Designing a minibinder for a stress responsive alpha-beta barrel protein

The target is a stress responsive alpha-beta barrel domain-containing protein from Sphingomonadaceae.

Target sequence: MTTTPLQAAHTAVACWKLNEDNTEAHAAELSGAIEAQIDIPGVVAVEHGPRIAAVDWEGPDKDFDYAMIVRFADLQSVRAYPSHPLHQQLIGTIFYVGDGEVRWYWLDC

Starting binder: NNYKGLSRVELERVIAREAIREIMSESLDELAEALQADDPQEAYFKAAKKIGKPIREKVAERMKEALQ

Every structure and outcome here comes from computed predictions rather than measurements.

Q: Binder I20 rests against target Q89, G92, T93 and Y96, while binder A48 and I51 meet target F95. True or false: I20S/A48I/I51T is predicted to bind less tightly than the starting design.

A: True, far less tightly, and the binder cannot be placed reliably. Small polar groups probably cover this surface poorly, and isoleucine may crowd position 48, but these effects cannot be separated.

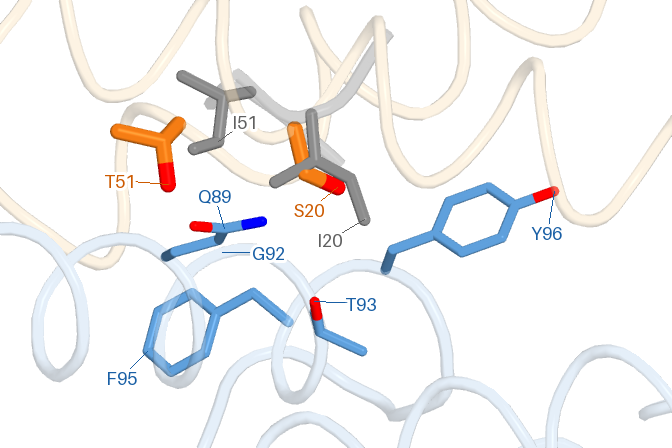
I20S and I51T near target Q89, G92, T93, F95 and Y96, with old side chains gray, new ones orange and target residues blue. In every panel, a dashed line is a polar contact in that particular model; some don't hold up in repeat predictions, and the text doesn't count them.

Q: Binder R21 grazes target Q89, binder F45 lies against target G100 and E101, and binder I55 meets target Y96. Does R21N/F45Y/I55V weaken predicted binding?

A: Yes, greatly, and no convincing complex forms. The added hydroxyl at 45 or the shorter reach at 55 could be responsible, though no change is isolated.

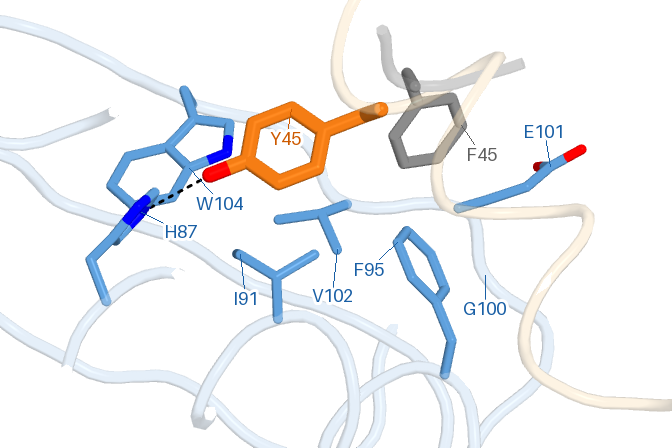
F45Y among target I91, F95, G100, E101 and W104.

Q: The methyl group of binder A16 touches target Y96. Evaluate A16G: better binder, worse binder, or equivalent?

A: A far worse binder in the prediction, with no dependable placement. Glycine removes the methyl and makes a helix more flexible, and either effect could unsettle the fit against the ring.

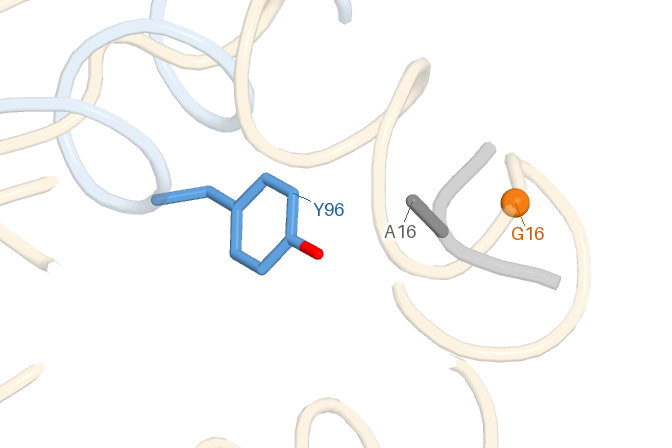
A16G beside target Y96, with the variant overlaid on the earlier pose.

Q: Binder Y44 only brushes target I91. Does Y44I favour or disfavour binding?

A: It is predicted to do neither, so the change is left behind. Isoleucine brushes the same residue, suggesting that the tyrosine contributes little in this design.

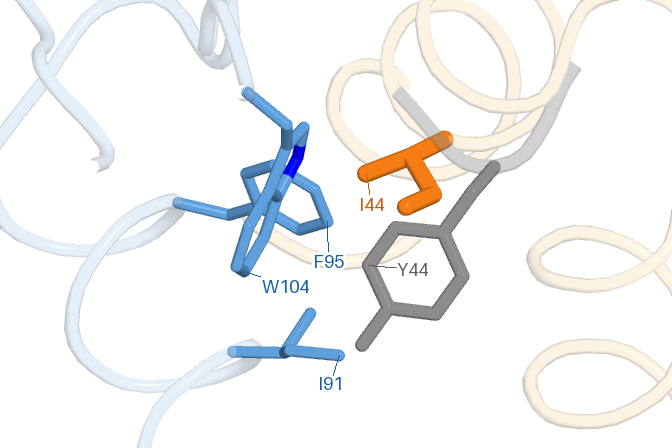
Y44I near target I91, F95 and W104, with the old binder overlaid on the new pose.

Q: Binder E12 lies against target A25 and hydrogen-bonds to target H26. Could E12D boost affinity?

A: No, it is expected to reduce it, and the binder's position becomes uncertain. Aspartate keeps the charge but is one carbon shorter, so reach may matter here.

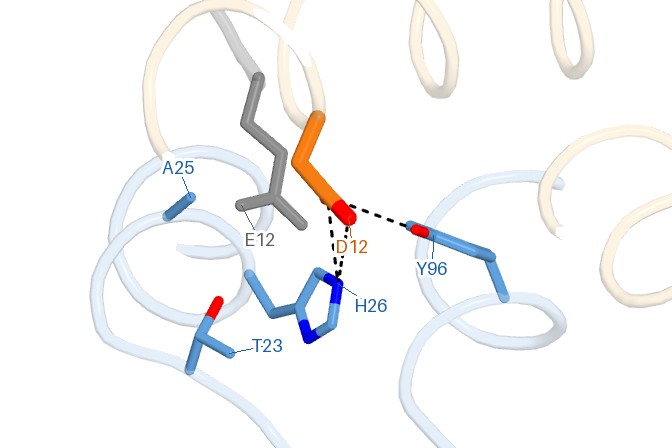
E12D near target T23, A25, H26 and Y96.

Q: Binder R21 skims target Q89, binder M24 covers target G92, and binder K49 forms a salt bridge with target E101. True or false: R21L/M24S/K49V binds less tightly than the running best.

A: True, by a wide predicted margin, and the binding arrangement is unresolved. Losing the salt bridge and the long nonpolar methionine are both plausible causes.

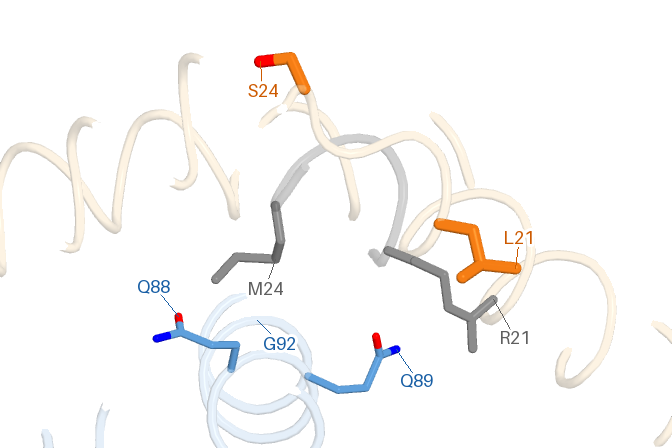
M24S and R21L near target Q88, Q89 and G92, with the variant overlaid on the earlier pose.

Q: Binder I51 sits against target F95. Does I51W weaken binding?

A: Yes, predicted binding falls, and no trustworthy placement emerges. Tryptophan is also hydrophobic, but its broad, rigid rings may not fit the space that isoleucine fills.

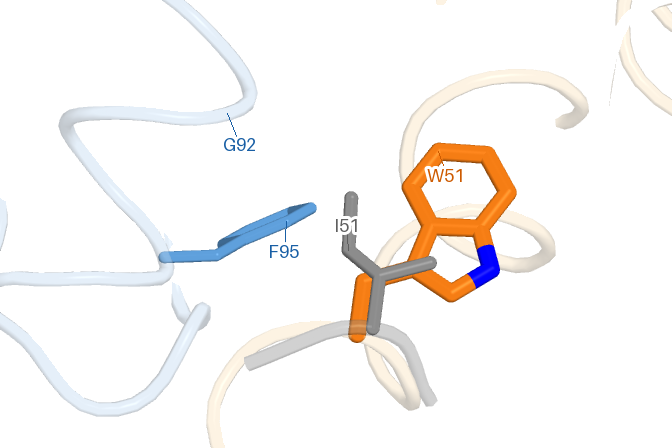
I51W beside target G92 and F95.

Q: Binder A48, in the second helix, also touches target F95. Evaluate A48G: better, worse, or equivalent?

A: A better predicted binder, and A48G becomes the running best. Glycine makes only glancing contact with target F95. Removing the methyl may give the ring room to settle against the binder, which would also fit the poor result of the combination containing the bulkier A48I.

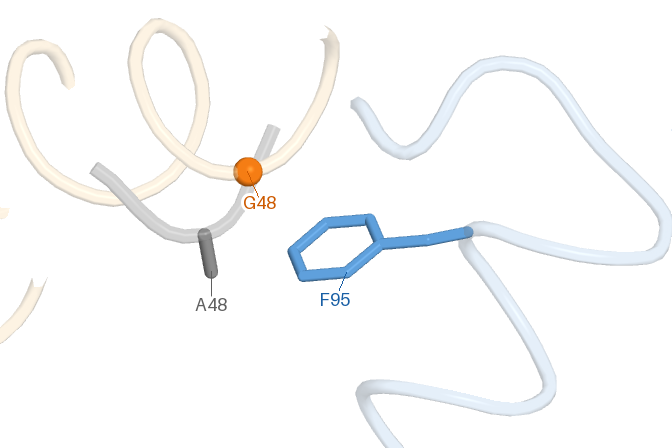
A48G beside target F95.

Q: Binder Q41 lies just within reach of target V102 and W104. Does Q41I favour or disfavour binding?

A: It strongly disfavours predicted binding and is dropped. Yet isoleucine nestles against target P82, W104 and W106, and binder Y44 gains contact with target I91. These added contacts do not explain the loss.

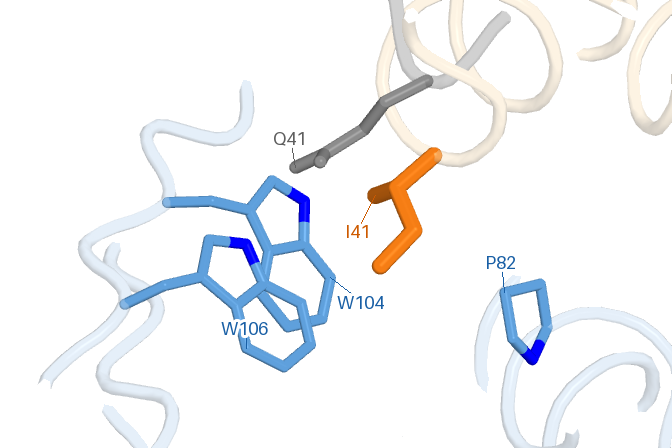
Q41I near target P82, W104 and W106, with the old binder overlaid on the new pose.

Q: In the running best, binder F45 leans on target G100, in a loop. Could F45V boost affinity?

A: Yes, it is expected to, and F45V joins A48G in the running best. Valine meets target E101, binder L31 gains contact with target F95, and binder Y44 engages target I91 and F95. A smaller side chain plausibly lets the neighbouring surfaces close together.

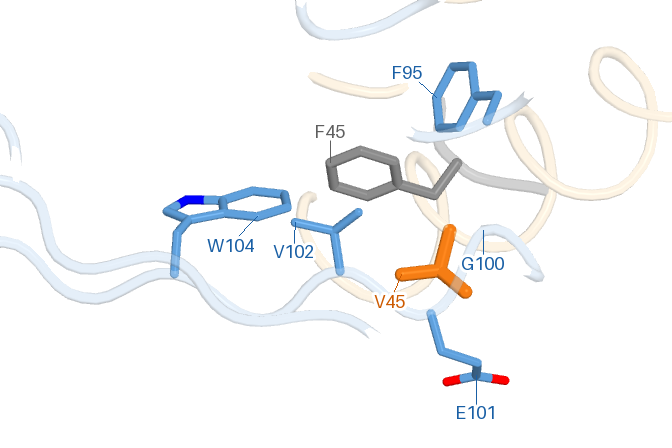
F45V among target F95, G100, E101, V102 and W104.

Q: Binder E61, late in the second helix, has no lasting contact with the target. True or false: E61K binds less tightly than the running best.

A: False; predicted binding is roughly equal, and the change is not kept. Lysine also stays clear of the target, which probably explains why reversing the charge matters so little.

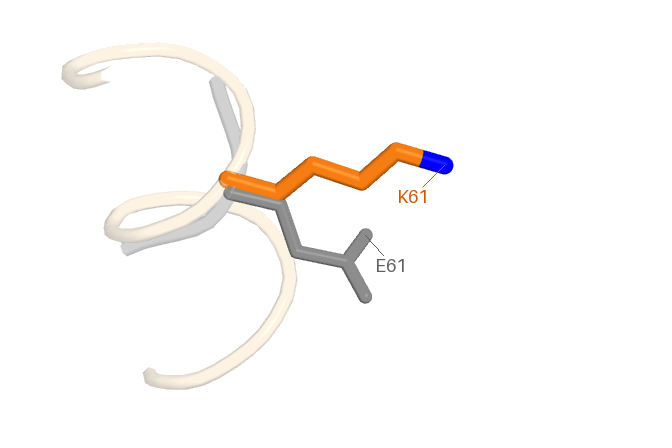
E61K, with no target residue near enough to draw.

Q: Binder L31, in the first helix, now rests on target F95. Does L31Q weaken binding?

A: Yes, predicted binding drops sharply. Glutamine finds no stable partner, binder M24 trades target F95 for target Q88, and binder L28 loses its contact with that glutamine. A polar amide seems a poor substitute for leucine in the hydrophobic cluster around the ring.

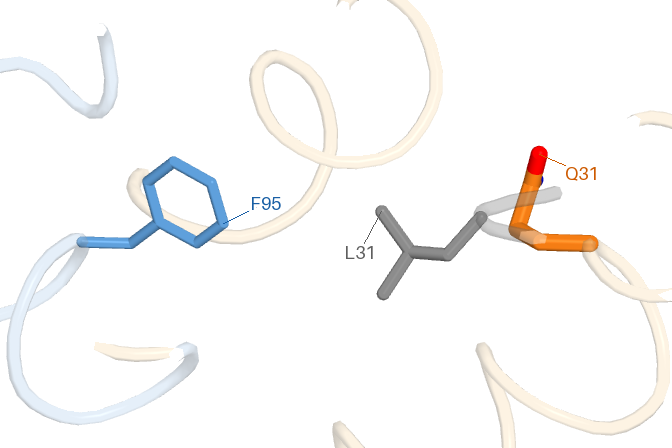
L31Q beside target F95.

Q: Binder R17 lies along target E29 and forms a salt bridge with it, while its backbone hydrogen-bonds to target Q89. Is R17Y a better, worse, or equivalent binder?

A: Far worse, as modelled. Tyrosine touches both residues and keeps the backbone bond, but the salt bridge disappears. Binder R13 also loses its hydrogen bond to the backbone of target A28, and binder L31 leaves target F95. Packing apparently cannot replace the positive charge here.

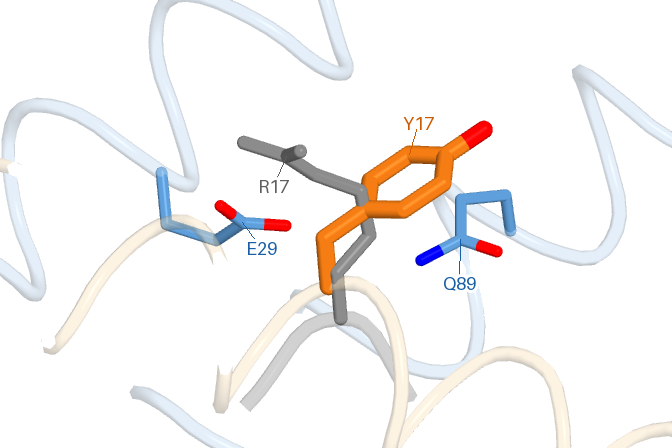
R17Y beside target E29 and Q89.

Q: Binder K4 sits in a loop, and binder P54 and K58 in the second helix, none in sustained contact with the target. Does K4E/P54I/K58L favour or disfavour binding?

A: It strongly favours predicted binding, and all three changes enter the running best. The new residues also stay off the target. Elsewhere, binder K49 gains contact with target D99 and binder R56 hydrogen-bonds to the backbone of target Y96, while binder Y44 loses target I91. Proline disrupts helical hydrogen bonding, so replacing it may steady the helix, but no single change can be credited.

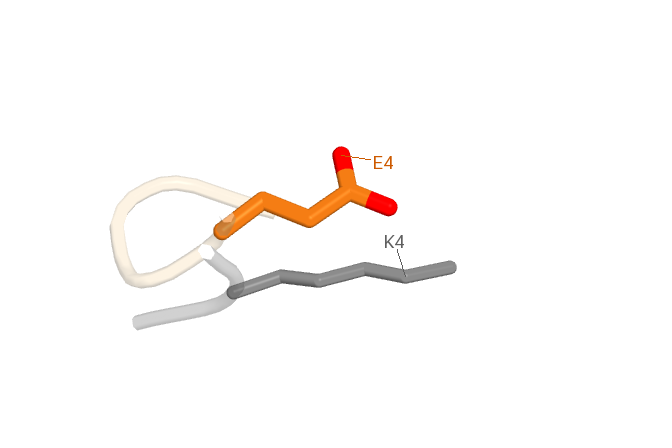
K4E, with no target residue within drawing range.

Q: Binder L28, L31 and K49 touch target Q88, F95 and D99, respectively. Could L28V/L31F/K49E boost affinity?

A: No, it is expected to reduce it greatly. Valine loses steady contact, phenylalanine still meets target F95, and glutamate scarcely reaches target D99. Shorter reach at 28 and repulsion between the acidic side chains may both contribute.

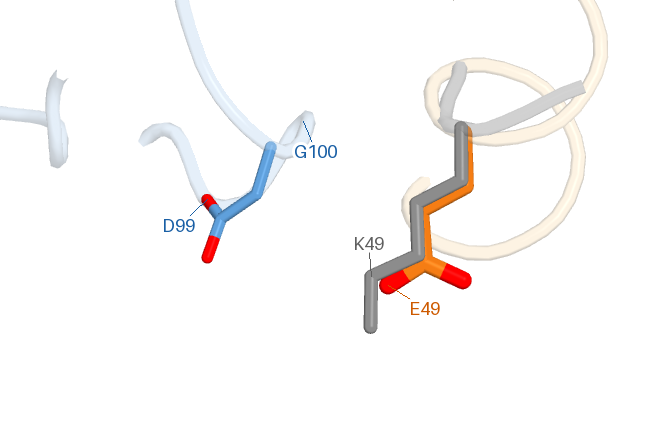
K49E near target D99 and G100.

Q: Binder E12 touches target A25, binder V45 meets target E101, and binder R56 lies against target Y96 and bonds to its backbone. True or false: E12N/V45K/R56V binds less tightly than the running best.

A: True; predicted binding is much weaker, and the complex is too uncertain to read. Valine cannot reproduce arginine's side-chain hydrogen bonding, and lysine may crowd position 45, though the three changes remain entangled.

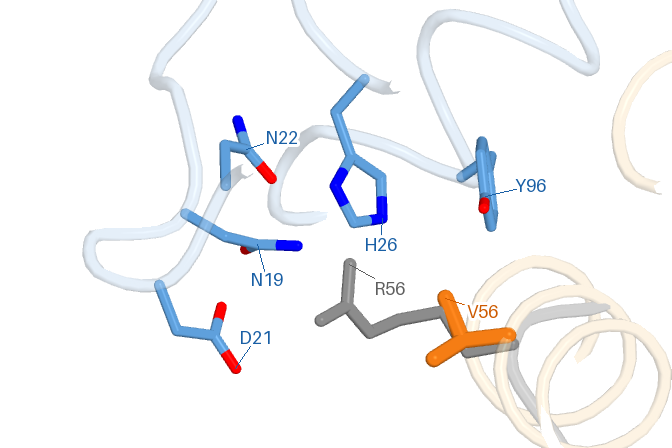
R56V near target N19, D21, N22, H26 and Y96, with the variant overlaid on the earlier pose.

Q: Binder R21 grazes target Q89, binder G52 lightly meets target F95 and Y96, and binder R56 holds target Y96 by packing and a hydrogen bond. Does R21Y/G52A/R56I weaken binding?

A: Yes, severely in the prediction, leaving no reliable arrangement. Isoleucine, like valine, lacks arginine's side-chain donors, and a methyl at 52 might crowd the rings. Neither idea is tested alone.

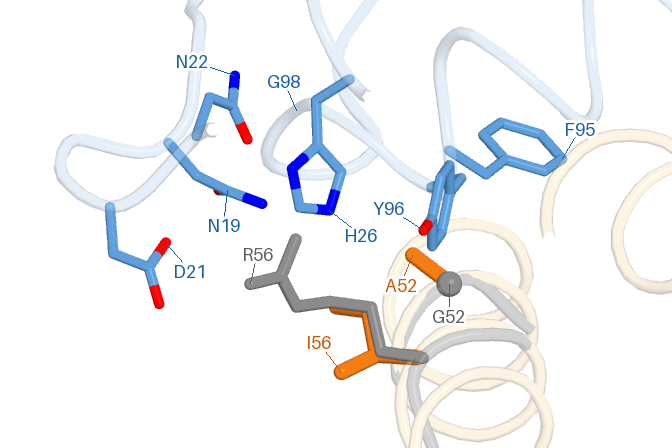
R56I and G52A near target N19, H26, F95, Y96 and G98, with the variant overlaid on the earlier pose.

Q: Binder R13 spans target A25, A28 and E29, bonding to the A28 backbone and forming a salt bridge with E29. Binder A16 and L31 touch target Y96 and F95, respectively. Evaluate R13E/A16V/L31H: better, worse, or equivalent?

A: A far worse predicted binder. Glutamate still touches target A25 and E29 but brings like charges together; valine keeps target Y96, and histidine finds no steady partner. Binder I20, Y44 and K49 lose their packing against target Y96, F95 and D99, respectively. New hydrogen bonds, from binder E12 to target H26 and binder K49 to the target D99 backbone, do not compensate, nor does binder I55 reaching target G92. Repulsion and poorer covering of the rings probably share the blame.

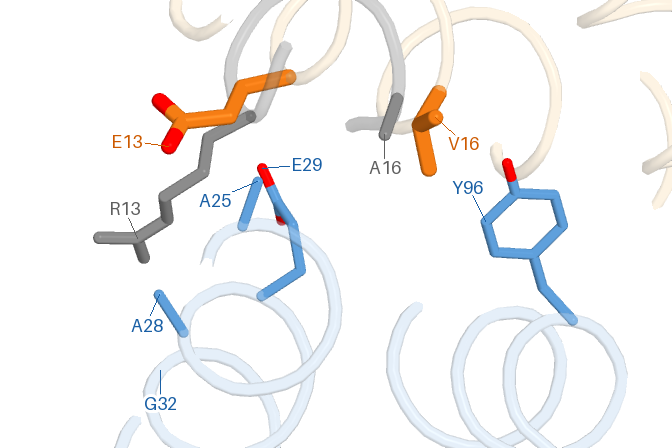
R13E and A16V near target A25, A28, E29, G32 and Y96.

The best design overall carries K4E/F45V/A48G/P54I/K58L. It is predicted to bind far better than the start, with a confidently modelled interface.

Final binder: NNYEGLSRVELERVIAREAIREIMSESLDELAEALQADDPQEAYVKAGKKIGKIIRELVAERMKEALQ

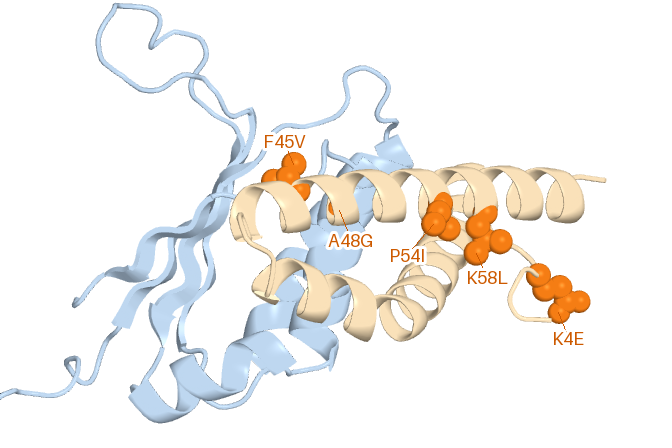
The whole final complex, with the target pale blue, the binder pale orange and side chains that differ from the start as orange spheres.

The predictions favour a closely fitted, largely hydrophobic surface around target F95 and Y96. Binder M24, L31, Y44 and I51 surround the first ring, and binder A16, I20, I55, R56 and V59 the second. Single changes support leucine over glutamine at 31, isoleucine over tryptophan at 51, and alanine over glycine at 16. Smaller residues are preferred at two nearby positions, valine at 45 and glycine at 48.

Around this core, the predictions favour binder R13 and R17 facing target E29, with the clearer evidence for R17, and glutamate over aspartate at binder position 12. Binder K49 and R56 also look worth keeping, as does the combination K4E/P54I/K58L away from the interface, although that evidence comes only from grouped changes. The predictions argue against polar replacements in the hydrophobic core, extra bulk beside target F95, and acidic side chains facing target E29 or D99.